The target was a Cupin type-2 domain-containing protein from the Terrabacteria group.

Target sequence, possibly a single domain of the protein: MPIEVRRFGVGFRRPEGPPGTHGLTGQVIHSDGRGVVSELAFSRGGAIAPHDNPNTTWFCVIEGGGWVLVGDERRRVAAGEAVLWPAGVTHAAWTDHGEMRAIVVEFAGADDAGPPAILEGAGRRLGPGASARPVRGEGRLAERPVDPDRLDRTSGEPL

Starting minibinder sequence: MRPKPPEGLEPDERAVLELLILFYEEGILSAESVRRSPAYQRLEAKYAAKGQPGVFAAYFEPPD

All structures and outcomes described here were computed from models of the binding interface, and none was measured.

## Variant 1: A39M

Benchmarked against the starting design, which served as the first template, A39M ranked far lower for predicted binding. A39, in the binder's third helix, had rested against target P50. The variant could not be placed reliably on the target, so its contacts were unknown, but a long methionine may not have fitted where a methyl group had sufficed.

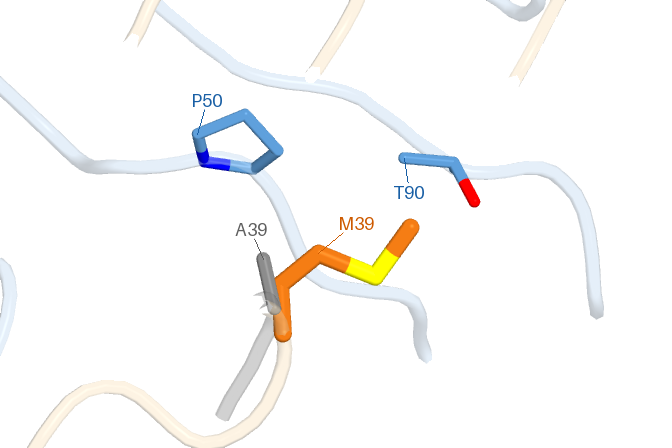
A39M near target P50 and T90, with the variant laid onto the earlier design's pose, the old side chain in gray, the new one in orange and target residues in blue. Dashes in these pictures mark polar contacts in a single prediction; the discussion ignores those that don't recur across predictions.

## Variant 2: P11A+F23Q

With P11A+F23Q, the complex was predicted to form much less readily. In the binder's first helix, P11 had touched target D72, while F23 had lain against target A47, A49 and W94. No dependable binding arrangement emerged. A polar glutamine was plausibly a poor match for that nonpolar patch, although the two edits were not separated.

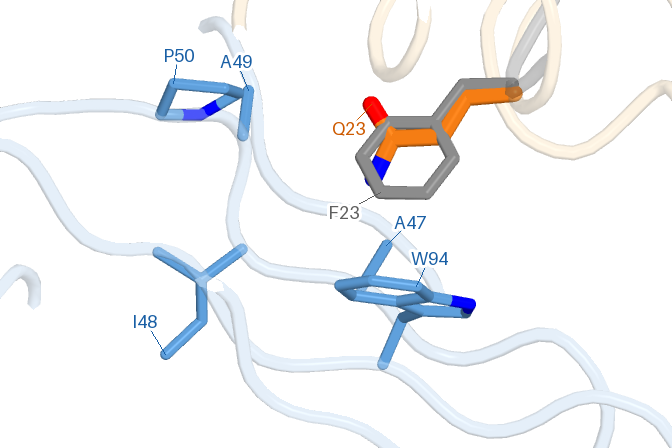
F23Q near target A47, A49 and W94, with the variant laid onto the earlier design's pose.

## Variant 3: E18W+I28Y

The computed verdict on E18W+I28Y was a severely impaired binder. E18, in the first helix, had only grazed target R74, and I28, in the following loop, had leaned on target H22. Both edits introduced bulky aromatic rings, and either might have disturbed the fit, but the modelled complex was too uncertain to show which.

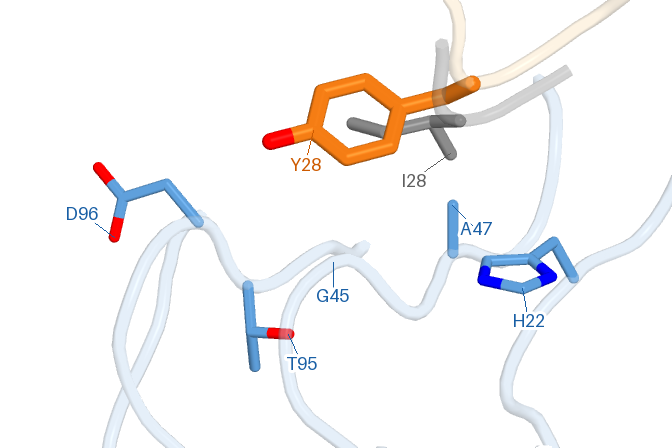
I28Y with target H22, G45 and D96.

## Variant 4: I28R

I28R appeared to help binding in the models, and the variant became the template. The arginine kept the isoleucine's contact with target H22 and added a backbone hydrogen bond to it. It also lay against target G45, hydrogen-bonded to the backbone of target T95 and formed a salt bridge with target D96. A long side chain with a positive, hydrogen-donating tip seemed well suited to these loops, enough to outweigh a new like-charge approach between binder E26 and target D96.

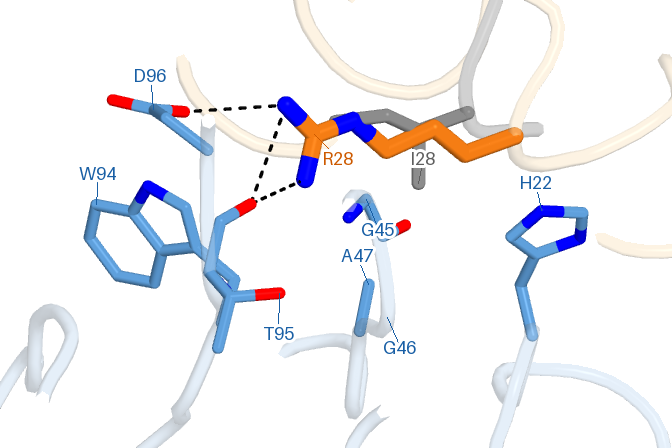
I28R with target H22, G45, T95 and D96.

## Variant 5: L19F+R42T

Against the new template, L19F+R42T ranked far lower for predicted binding. L19, in the first helix, had nestled among target P50, L69 and W94, and R42, in the third, had formed a salt bridge with target D52. The variant found no trustworthy position on the target. Phenylalanine may have crowded the nonpolar site, and threonine could not supply the charge, so either edit could have been responsible.

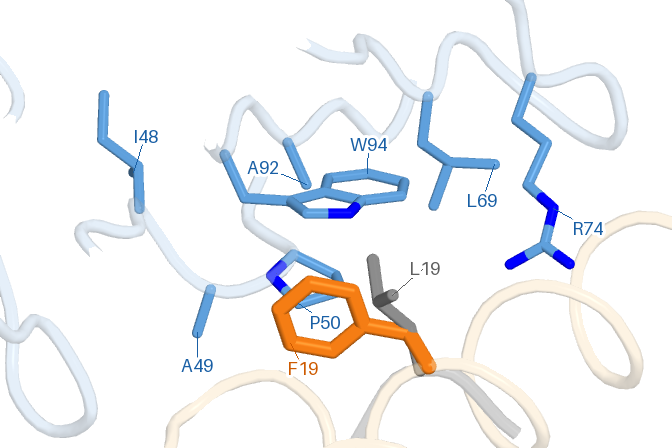
L19F with target P50, L69 and W94.

## Variant 6: A15L

A15L was expected to make the complex form much less readily. A15, in the first helix, had touched only target D72, whereas leucine also reached target L69 and E73. Binder D12 replaced P11 in contact with target D72, suggesting that the larger side chain had shifted the helix. The added contacts brought no predicted benefit, perhaps because they pressed a hydrophobic group against acidic residues.

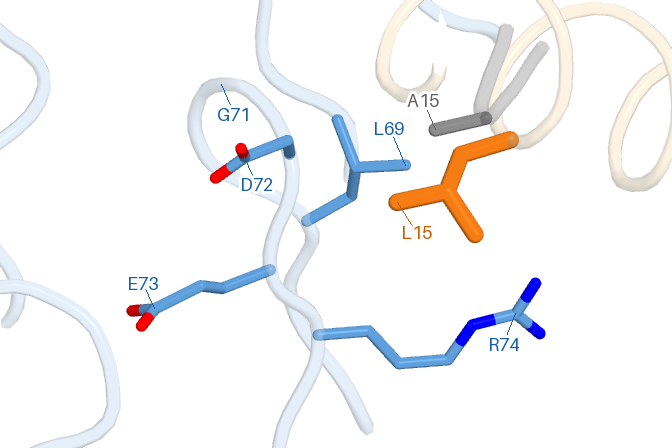
A15L with target L69, D72 and E73.

## Variant 7: L20I

L20I was judged an impaired binder in the calculations. Both side chains met target P50 from the first helix, and the differences lay elsewhere. Binder V16 gained contact with target T90, but binder R28 lost its backbone hydrogen bond and packing with target H22, and binder R36 lost target P19. Isoleucine branches closer to the backbone than leucine, which may have altered how the helix sat.

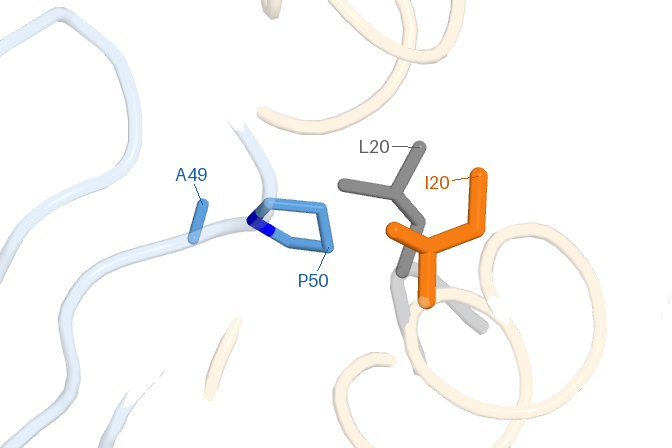
L20I with target A49 and P50.

## Variant 8: R28N

R28N seemed to hurt predicted binding badly. The loop arginine had engaged target H22, G45, T95 and D96, and with asparagine no credible complex was obtained. Asparagine can form hydrogen bonds but is short and neutral, so the arginine's advantage probably lay in reach and charge more than in polarity alone.

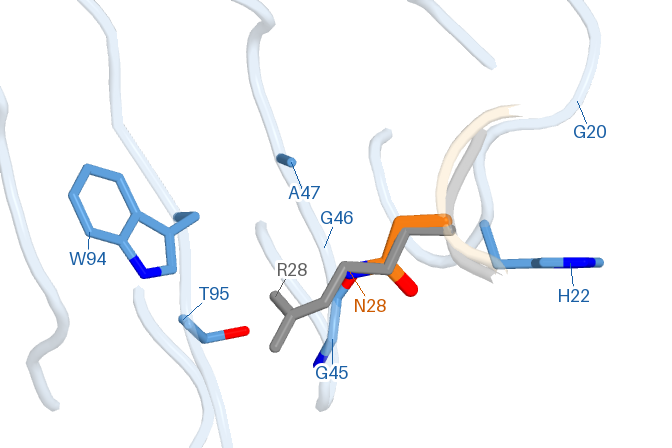
R28N with target H22, G45 and T95.

## Variant 9: E18D+F23Y

Compared with the template, E18D+F23Y ranked far lower for modelled binding. The edits shortened binder E18, which had only skimmed target R74, and added a hydroxyl to the binder F23 ring beside target A47, A49 and W94. Although both were conservative, the variant's placement was unreliable. The hydroxyl may have lacked room, or aspartate may have weakened the first helix.

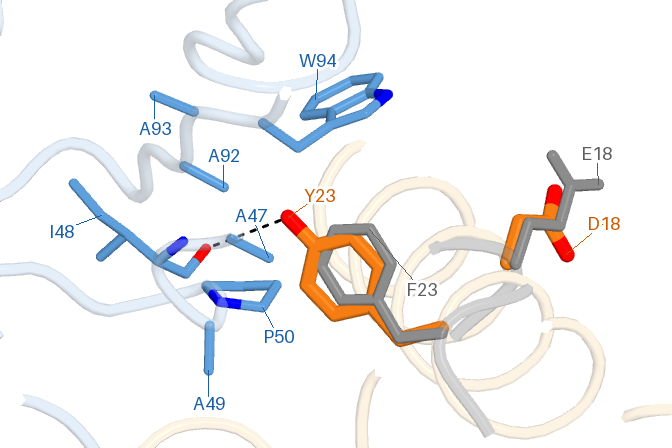
F23Y and E18D with target A47, A49 and W94.

## Variant 10: L19M

With L19M, the complex was predicted to form less readily. Methionine retained the leucine's contacts with target P50 and W94 but exchanged target L69 for R74. Binder V16 also gained target T90, and binder F23 gained target P50. These additions did not compensate, which suggested that the compact, branched leucine fitted this site better than a flexible chain.

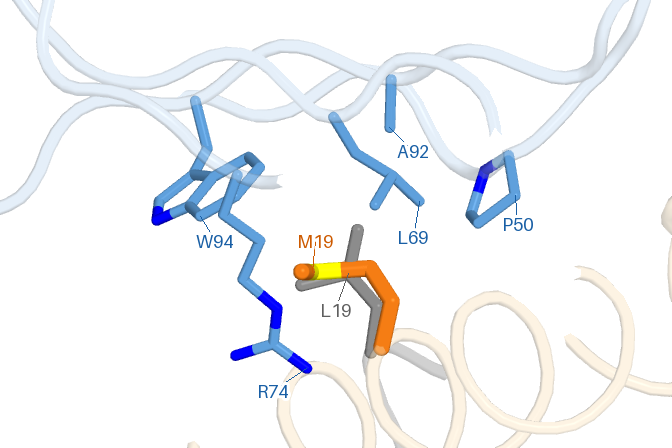
L19M with target P50, L69, R74 and W94.

## Variant 11: R36V

The modelled verdict on R36V was an impaired binder. R36, in the second helix, had lain against target P19, whereas valine made no persistent contact with the target. Binder V16 again picked up target T90 without rescuing the variant. Valine was probably too short to reach the proline-bearing loop.

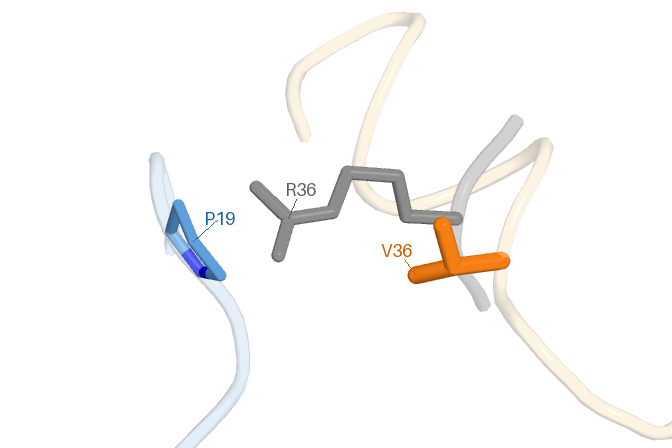
R36V with target P19.

## Variant 12: L22E

L22E appeared to help predicted binding and was carried into the template alongside I28R. L22, in the first helix, had made only marginal contact with target R74, while glutamate formed a salt bridge with it. The like-charge approach between binder E26 and target D96 also disappeared. The gain most likely came from giving an exposed positive charge on a target strand a complementary partner.

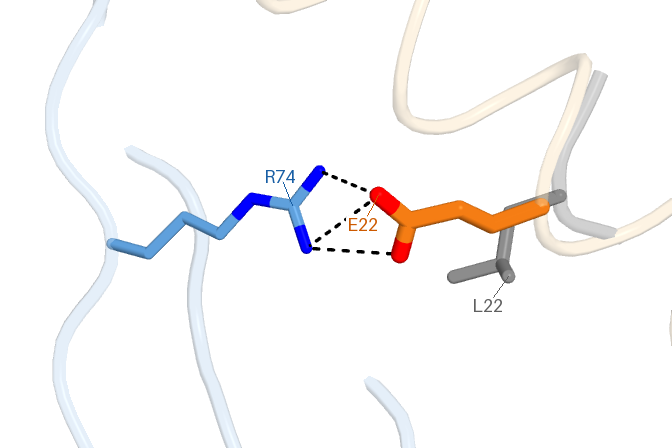
L22E with target R74.

## Variant 13: M1L

Set against the updated template, M1L ranked lower for predicted binding. Neither residue at the binder's N-terminus made lasting contact with the target. Binder E26 moved back toward target D96, but the contacts did not explain how so remote an edit had this effect.

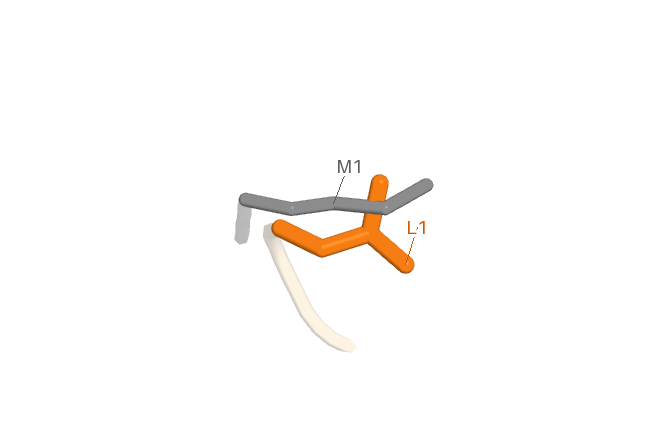
M1L, with no target residue close enough to be drawn.

## Variant 14: E22K

After E22K, the complex was expected to form less readily. The salt bridge to target R74 was lost, and lysine instead lay against target W94 and paired with target D96. Binder E26 again sat near that aspartate. The salt bridges were evidently not interchangeable, possibly because target D96 already had binder R28 as a partner, while target R74 was left without its glutamate.

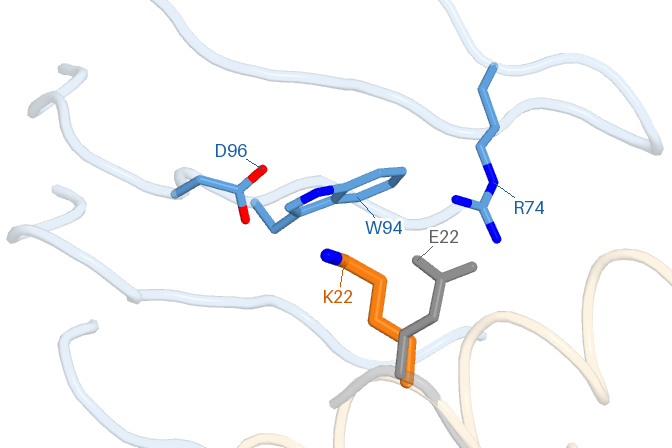
E22K with target R74, W94 and D96.

## Variant 15: F23L

F23L was computed to be a severely impaired binder. Leucine kept the contact with target A47 but lost those with target A49 and W94, and binder R28 lost its backbone hydrogen bond and packing with target H22. This edit isolated position 23 and indicated that hydrophobicity alone was insufficient. The broad phenyl ring probably both spanned the patch and helped to position the adjacent binder loop.

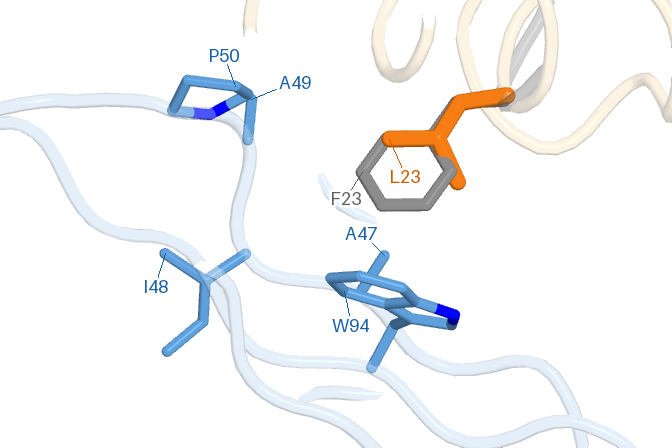
F23L with target A47, A49 and W94.

## Variant 16: P3L+S37V

P3L+S37V seemed to help binding in the models, and both edits entered the template. Binder position 3 made no stable target contact before or after. In the loop preceding the third helix, S37 had likewise made none, but valine settled against target A49 and P50.

The wider interface also shifted. Binder D12, L29 and P38 gained contacts with target G71, H22 and P19, respectively, while binder L19 lost target P50 and L69, and binder F23 lost target A49. The valine's nonpolar contact was the more direct explanation for the gain, although neither edit was tested alone.

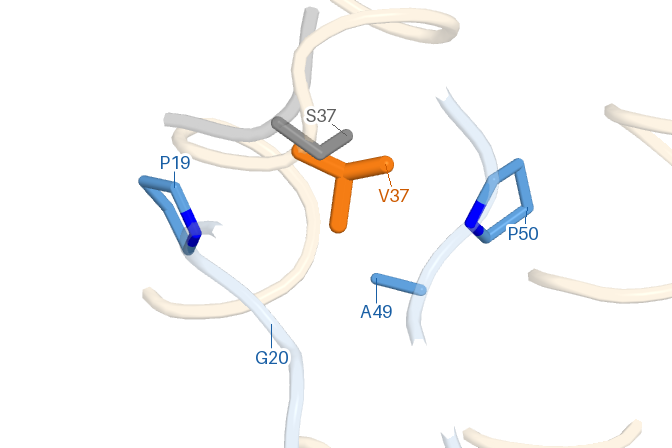
S37V with target A49 and P50.

## Variant 17: M1L+R42K

Relative to that template, M1L+R42K ranked higher for predicted binding, and both edits were retained. Binder position 1 remained without steady target contact. In the third helix, lysine preserved the arginine's salt bridge with target D52 but dropped its hydrogen bond to target T90, while binder F23 gained contact with target H22. M1L alone had been unfavorable on an earlier template, which pointed toward R42K without isolating it. The contacts did not clearly account for the improvement.

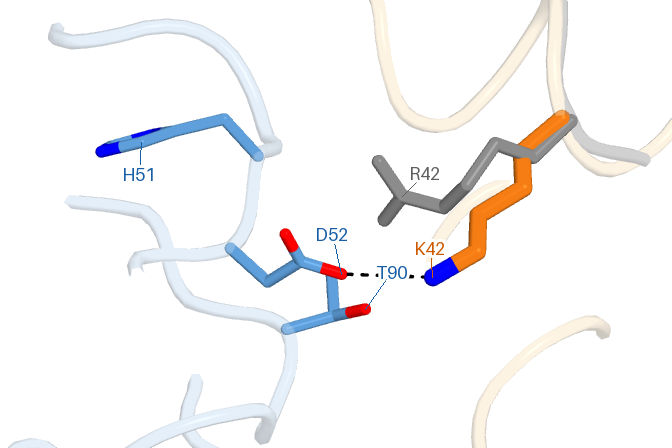
R42K with target H51, D52 and T90.

## The resulting design and the target's preferences

The best design overall carried M1L+P3L+L22E+I28R+S37V+R42K. It ranked far above the starting design for predicted binding, and its interface was modelled with confidence.

Final sequence: LRLKPPEGLEPDERAVLELLIEFYEEGRLSAESVRRVPAYQKLEAKYAAKGQPGVFAAYFEPPD

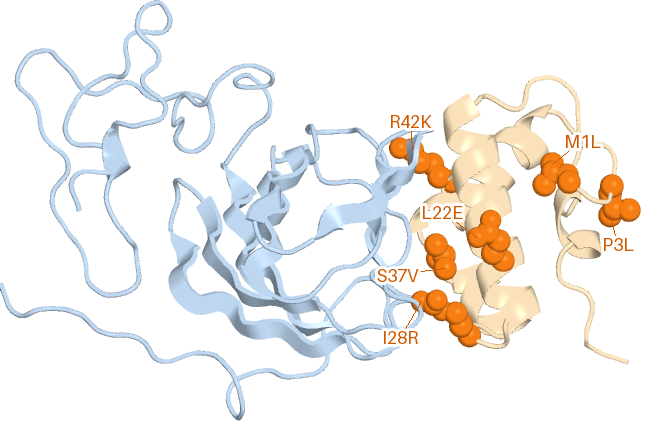
The whole final complex, with the target in pale blue, the binder in pale orange and the side chains that differ from the start as orange spheres.

The predictions favored a closely fitted nonpolar core over target A47, A49, P50 and W94. On the binder, this meant phenylalanine at 23, leucine at 19 and 20, a small alanine at 39 and, less certainly, valine at 37. Alanine was also preferred at binder position 15, beside target D72.

Around that core, they favored complementary charges: arginine at binder position 28 for target D96 and the nearby backbone, glutamate at 22 for target R74, and a positive residue at 42 for target D52. Arginine also outperformed valine at binder position 36, although it was not among the final contacts. The like-charge approach of binder E26 to target D96 remained unresolved.

The predictions argued against enlarging the binder's alanines at 15 and 39, reshaping its leucines at 19 and 20, replacing the ring at 23, using a short, neutral side chain at 28 or reversing the charge at 22. Additional contacts often accompanied poorer predicted binding, and the models favored matching each side chain's shape and charge to its site.